# A helical minibinder against a UspA domain-containing protein

The binder covered a mixed surface on its target, a UspA domain-containing protein from flowering plants (Mesangiospermae). A helical stretch offered alanine, valine, leucine and tryptophan side chains, then led through a short glycine-serine loop to a hydrophobic patch on the strands. Lysines, arginines and glutamates were scattered around these nonpolar areas.

Target sequence: MAERRVGVAMDFSPSSKKALRWAVDNLLRKGDTLVLLHIRHHGREEAKNVLWSHTGSPLIPLEELMEPPVRQRYDMPEDPEVFDMLSTVSRQKELCVVVKMYWGDPREKVCDAVGELHLESLVMGSRGLGQIQRILLGSVTNYVLSNATCPVTVVKSK

Starting binder, 65 residues: MSEEEEVEEIILLILILIIKEKMKEEEVEPTTIEDEIEQHRKTEELVDEAFKIYERVMEEVRRNQ

The predicted pose of the binder on its target:
């Protein structure tokens, strides 16, 4: 039986956290796989991160990511709110929760992930941190809407 | 640009190409999330091995400065 895979783009902004909560409350069902996508920009690059540049990280089950050494290995942001939400939904809805990290341009990598991971749909926030105007969509969201090959749900913040 | 920086760029490029070629040789079976997690672990092993090679090369380069 093929499971339904739903991607949620996460940059740890309030907008992306609201998108995750919306997906949990309204879209995800028992038996689904939640794929949390986090794209890091290239910064001061350790050589090991450069070696991941073409593949992204492995798919990391949430249970493994709960261990601090695993989070440190992939330089995963420490955000208790997100991890608490993922842990709760995994138990309550009996979801498989995995995380995939990429290094590079979020516009390109989110779209690449849809095909590479066979995502049935993608959920994302409308804009990143610091956008308080009525401009509804950030540059990543606009790009993904034009280029992704699966249905995309954009969750707006009021 | 130093000789160390030039060697570093070259070795990382070579290792990336080797990882890509080895991934092509692997069978990818997209049937279950568990199968895909296991395939990604094989990729993790390739990257770990590549990083060990990188460290050895760069240690030798630094010794011969």
């Amino acid at each position: 039986m093929a499971e339904r895979r739903v991607g949620v783009a996460m940059d740890f902004s309030p907008s992306s956290k609201k998108a995750l909560r919306w997906a949990v409350d309204n879209l995800l069902r028992k038996g689904d796989t939640l794929v949390l996508l986090h794209i890091r920009h290239h910064g001061r690059e350790e050589a090991k991160n450069v070696l991941w540049s073409h593949t992204g990280s492995p798919l990391i089950p949430l249970e493994e990511l709960m261990e601090p050494p695993v989070r440190q290995r992939y330089d995963m942001p420490e955000d208790p709110e997100v991890f608490d939400m993922l842990s709760t939904v995994s138990r309550q809805k009996e979801l498989c929760v995995v995380v995939k990290m990429y290094w590079g341009d979020p516009r390109e990598k989110v779209c690449d992930a849809v095909g590479e991971l066979h995502l049935e749909s993608l959920v994302m926030g409308s804009r990143g941190l610091g956008q308080i105007q009525r401009i509804l969509l950030g540059s990543v969201t606009n790009y993904v809407l034009s280029n992704a090959t699966c249905p995309v749900t954009v969750v707006k913040s009021k | 640009m130093s000789e160390e920086e030039e060697v570093e760029e070259i070795i990382l490029l070579i290792l990336i190409l080797i990882i890509k070629e080895k991934m092509k040789e692997e069978e990818v079976e997209p049937t279950t999330i568990e199968d895909e997690i296991e395939q990604h672990r094989k990729t993790e092993e390739l990257v770990d091995e590549a990083f060990k090679i990188y460290e050895r090369v760069m240690e030798e380069v630094r010794r011969n400065q």

Helix 1 of the binder lay against the target's helical stretch, while helix 2 reached from the strands to that same stretch. All structures and binding outcomes here were computed, not measured. Each round began from the best design so far.

## Round 1: H40D

H40D replaced a helix 2 histidine that touched target P58, L59 and K100 and hydrogen-bonded to the L59 backbone. The likely effect was that binding got neither stronger nor weaker, so the starting design stayed.

Aspartate kept the backbone bond and the P58 contact while losing the other packing, which suggested that the histidine ring added little.

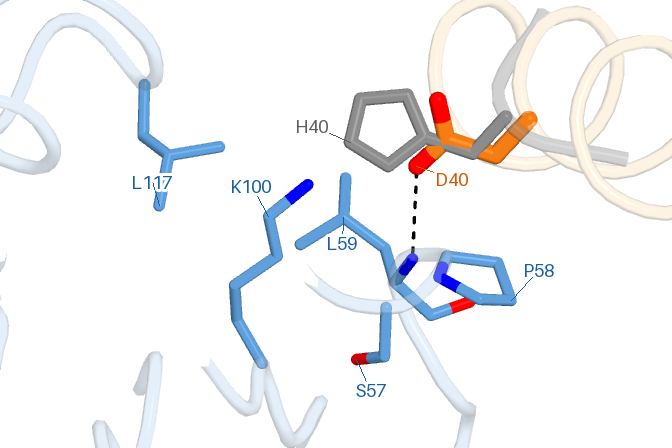
H40D beside target P58, L59 and K100, with the old side chain gray, the new one orange and target residues blue. These views use one predicted model apiece and draw its polar contacts as dashes; a bond that most other predictions lack is treated as absent in the text.

## Round 2: E36W+H40F

Both edits put aromatic rings on helix 2. Binder E36 had formed a salt bridge with target R5 and touched L59, whose backbone bonded to binder H40. Predicted binding, given this pair, dropped sharply, and the edits were discarded.

The variant could not be placed reliably on the target. Lost polar bonds or added bulk may have been responsible, but neither edit was tested alone.

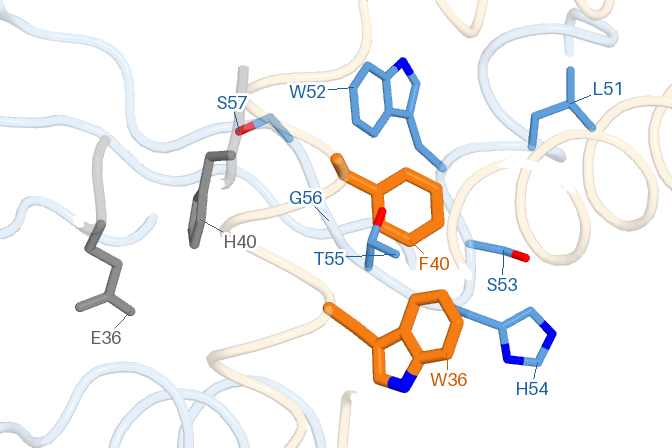
E36W+H40F laid onto the earlier design's pose, with target residues L51 through S57.

## Round 3: E44G

E44G removed a helix 2 side chain that rested against target W52, P58 and R73, with a salt bridge to R73 and a hydrogen bond to Y74. It yielded a binder predicted to grip the target far more firmly than the starting design, and became the best design so far.

Glycine only grazed target W52 and R73. Elsewhere a few contacts lapsed, but binder I19 reached target T55, and binder H40 gained hydrogen bonds to target K100 and the S57 backbone. The glutamate had probably been an obstacle despite its bonds, and removing it may have let the helix settle better.

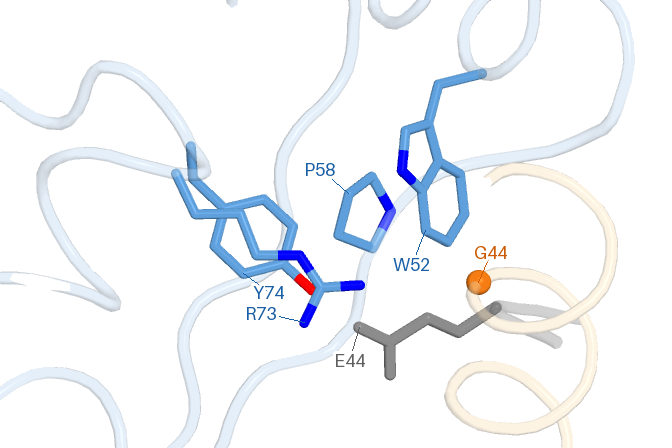
E44G facing target W52, P58, R73 and Y74.

## Round 4: I16V+E36P

I16V shortened a helix 1 residue touching target L51 and H54, and E36P removed the salt bridge to target R5. The modelled effect was much weaker binding, and neither edit was kept.

The binder shifted, leaving V16 just brushing target L51 and P36 against target P61, while binder I19 and M23 lost target T55. Proline lacks the backbone hydrogen that a helix needs and may have distorted helix 2, though the smaller valine could also have contributed.

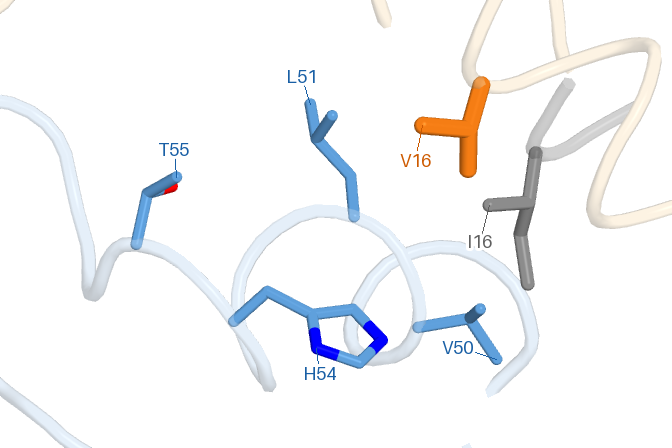
I16V near target V50, L51, H54 and T55.

## Round 5: V47A

V47A trimmed a helix 2 valine that sat against target L51 and W52. With this edit, computed binding fell steeply, so valine stayed.

No dependable bound arrangement emerged. Since the edit came alone, it pointed to valine as an important hydrophobic anchor, filling space that alanine was probably too short to reach.

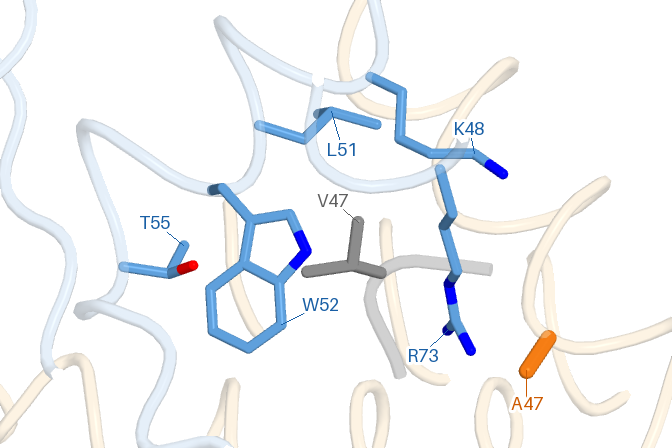
V47A laid onto the earlier design's pose, near target K48, L51 and W52.

## Round 6: E8R+H40R

Arginines replaced binder E8, which made no lasting target contact from helix 1, and H40, which touched target L59 and bonded to K100 and the S57 backbone. The pair yielded a binder expected to grip more firmly than the best design so far, and both edits were carried forward with E44G.

Binder R8 hydrogen-bonded to the backbone of target E45. Binder R40 lay along target G56 and L59 and bonded to the T55 and S57 backbones, despite the nearby positive charge of K100. Arginine's long reach and hydrogen-bond donors plausibly suited these backbone carbonyls, although the gain could not be assigned to either edit.

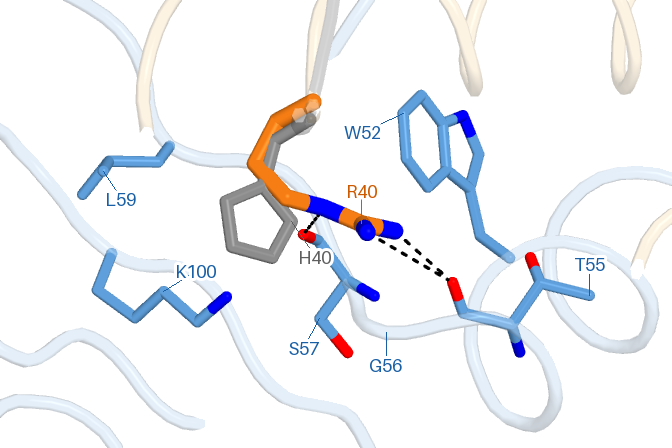
H40R among target T55, G56, S57, L59 and K100.

## Round 7: I33H

I33H changed an isoleucine early in helix 2 that nestled among target E3, R5, T33 and V98. The predicted effect was that binding got far weaker, and the edit was dropped.

The binder's position became uncertain. A flat, polar ring was probably a poor substitute for a branched hydrocarbon against the target's strands.

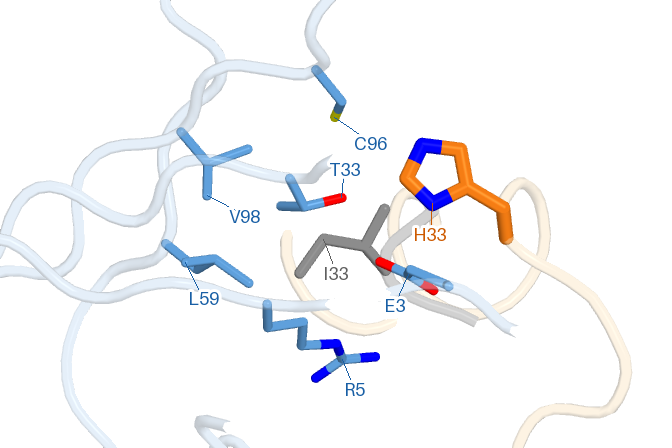
I33H superimposed on the earlier design's pose, with target E3, R5, T33 and V98.

## Round 8: E36W+F51W

Tryptophans replaced two helix 2 residues: E36, paired with target R5, and F51, resting on target A47 and K48. Modelled binding, given these edits, dropped greatly, and neither was retained.

There was no trustworthy complex to inspect. E36W had now appeared in two unfavorable pairs, which cast suspicion on it without separating it from its partners.

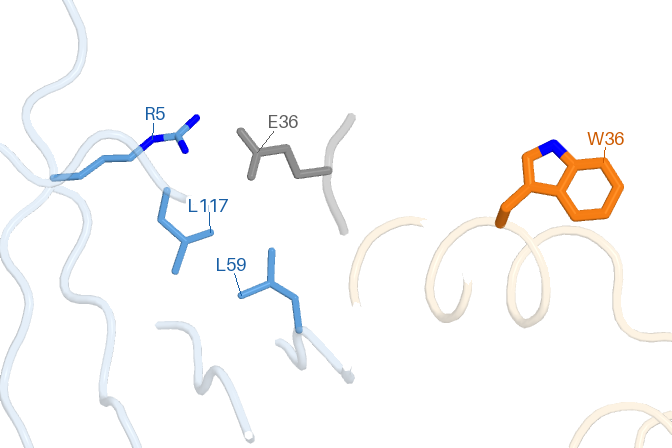
E36W laid onto the earlier design's pose, near target R5, L59 and L117.

## Round 9: R8E+G44D

R8E removed the arginine bonded to the backbone of target E45, and G44D added a side chain where glycine skimmed target W52 and R73. The resulting binder was predicted to hold far less firmly than the best design so far and was set aside.

Binder E8 found no stable partner. Binder D44 recovered the salt bridge to target R73 and the bond to Y74, but binder I19 lost target T55. This fitted the idea that room at position 44 mattered more than those bonds, though losing R8 may also have hurt.

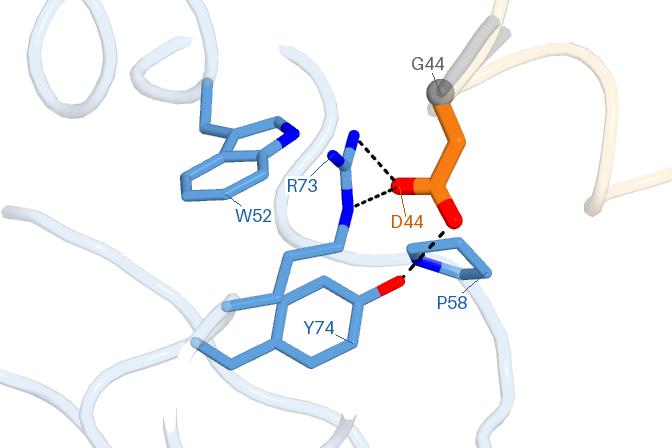
G44D beside target W52, P58, R73 and Y74.

## Round 10: R8H+M23W

Both edits fell on helix 1, where R8 bonded to the backbone of target E45 and M23 touched target T55. Their expected effect was much weaker binding, so both were rejected.

Neither new residue kept a consistent contact. Histidine may have lacked arginine's reach, and tryptophan the flexibility that let methionine meet the target.

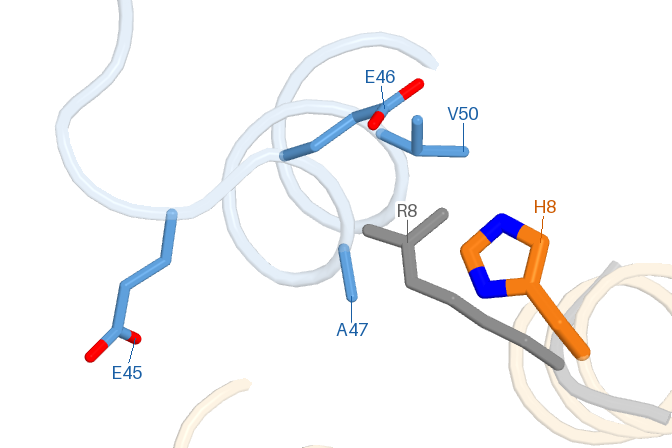
R8H near target E45, E46, A47 and V50.

## Round 11: I19F+V47T

I19F enlarged a helix 1 residue touching target T55, while V47T put a hydroxyl where valine met target K48, L51 and W52. Binding with this pair was computed to fall sharply, and the best design so far stood.

The model gave no convincing placement. A polar group at binder position 47 could have spoiled the hydrophobic contact implicated by V47A, but crowding by phenylalanine was also possible.

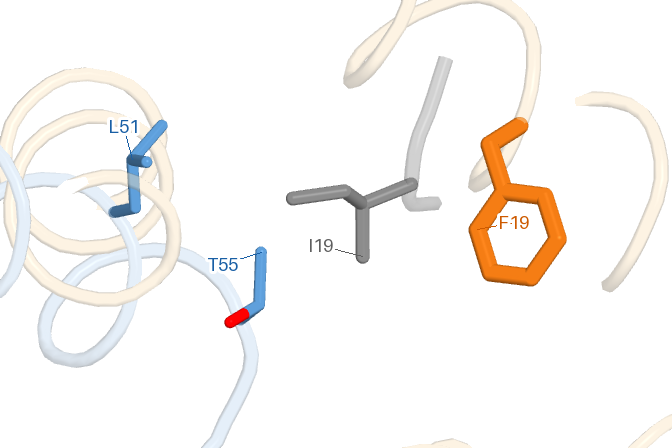
I19F overlaid on the earlier design's pose, with target L51 and T55.

## Round 12: R40H+G44E

These edits restored two starting residues. Binder R40 had touched target G56 and L59 and bonded to the T55 and S57 backbones, while binder G44 had hardly met target W52 and R73. The reversal yielded a binder with a far looser predicted grip than the best design so far, and was not kept.

Binder H40 bonded to the target's L59 backbone again, and binder E44 regained target R73 and Y74. Once more binder I19 lost target T55, hinting that filling position 44 disturbed the fit elsewhere, although the share due to R40H was unknown.

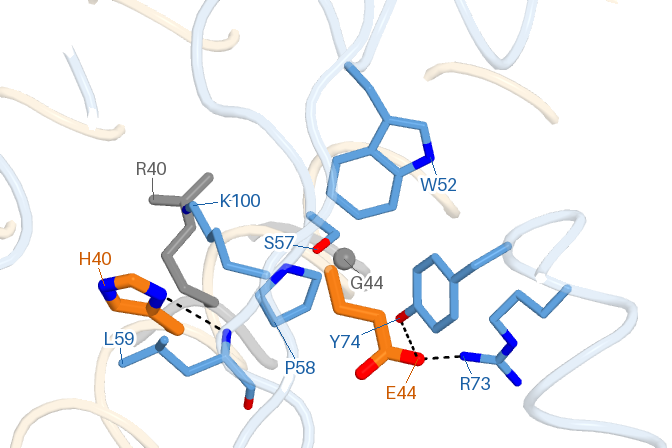
R40H+G44E with target S57, P58, L59, R73 and Y74.

## Round 13: R8Q+L12H

On helix 1, R8Q replaced the partner of target E45, and L12H replaced a leucine lying against target A47, V50 and L51. The computed effect was that binding got much weaker, and both edits were abandoned.

Binder Q8 made no persistent contact, and H12 kept target A47 and V50 but lost L51. The missing backbone bond, a polar ring on a greasy patch, or both could have explained the decline.

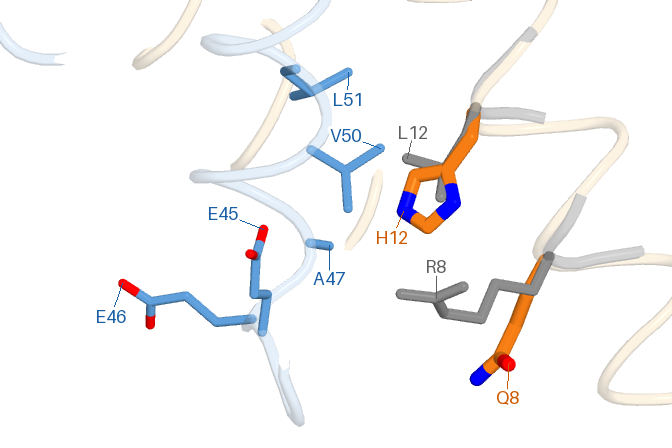
R8Q+L12H beside target E45, A47, V50 and L51.

## Round 14: T43S+D48E

On helix 2, T43S shortened a residue in faint contact with target W52 and T55, and D48E lengthened one that formed salt bridges with target K48 and R73. Predicted binding, given the pair, dropped steeply, so neither went forward.

No reliable complex was obtained, and the contacts did not explain so large a loss from such conservative edits.

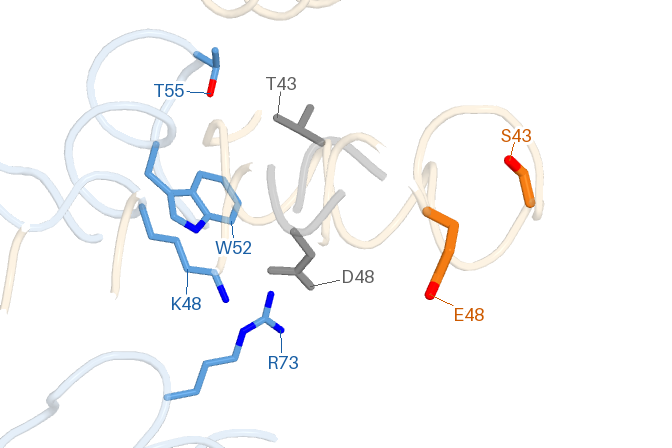
T43S+D48E laid onto the earlier design's pose, near target K48, W52, T55 and R73.

## Round 15: M23Q+F51V

M23Q made the helix 1 contact with target T55 polar, and F51V shrank the helix 2 residue on target A47 and K48. Together they yielded a binder modelled to grip more firmly than the best design so far, and both were adopted.

Binder Q23 hydrogen-bonded to the backbone of target T55, while binder V51 still touched target K48. Binder R40 lost its bond to target S57, and binder D48 its bridge to target K48. The new hydrogen bond or an easier fit for valine may have outweighed those losses.

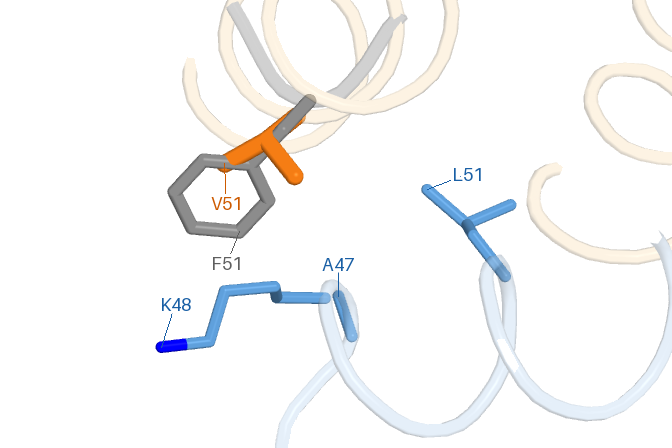
F51V next to target A47, K48 and L51.

## Round 16: Q23E+G44N

Q23E exchanged the amide bonded to target T55 for an acid, and G44N filled the gap beside target W52 and R73. The predicted effect was far weaker binding, and the edits were discarded.

Binder E23, whose charged side chain could not donate a hydrogen bond, lost steady contact. Binder N44 bonded to target W52 and touched P58, but binder I19 and R40 lost their contacts with target T55. Either edit could have loosened the hold around that threonine.

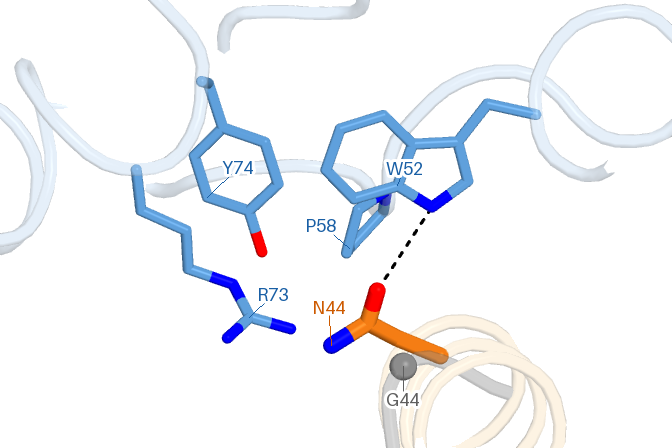
G44N facing target W52, P58, R73 and Y74.

## E8R+M23Q+H40R+E44G+F51V

The best design overall came from round 15. It had a confidently modelled interface and was predicted to bind far better than the start.

Final sequence: MSEEEEVREIILLILILIIKEKQKEEEVEPTTIEDEIEQRRKTGELVDEAVKIYERVMEEVRRNQ

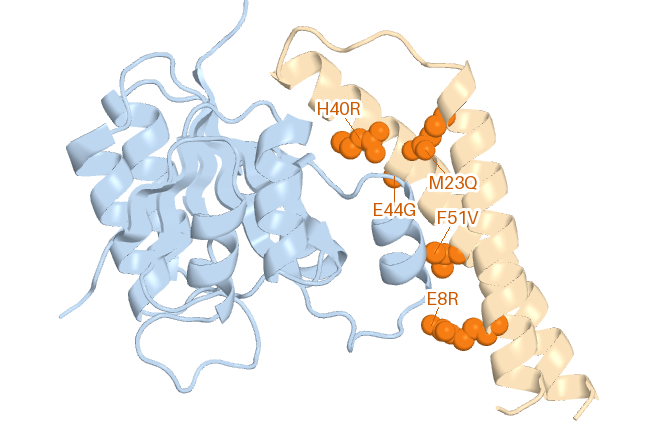
The whole final complex, with the target pale blue, the binder pale orange and side chains that differ from the start as orange spheres.

## What the predictions favored

The predictions favored branched hydrophobic anchors on helix 2: I33 against target T33 and V98, and V47 against target L51 and W52. Single edits supported both. Binder L12, I16 and I19 covered the target's helical stretch but were changed only in pairs, and the contacts of binder I37, R41 and Y54 went untested.

The clearest predicted gain came from glycine at binder position 44. Designs with glutamate, aspartate or asparagine there made attractive local bonds yet fared worse, and all lacked the contact between binder I19 and target T55.

Around these positions, the favored designs carried long hydrogen-bond donors. Binder R8 met the backbone of target E45 and, in the final complex, its acidic side chain, while binder Q23 and R40 met the backbone of target T55. Binder E36 and D48 paired with target R5 and R73, and valine sufficed at binder position 51. These preferences rested on paired edits and were less certain.

The predictions argued against a side chain at binder position 44, alanine at 47 and histidine at 33, and more tentatively against tryptophan or proline at 36 and polar residues at 12 or 47.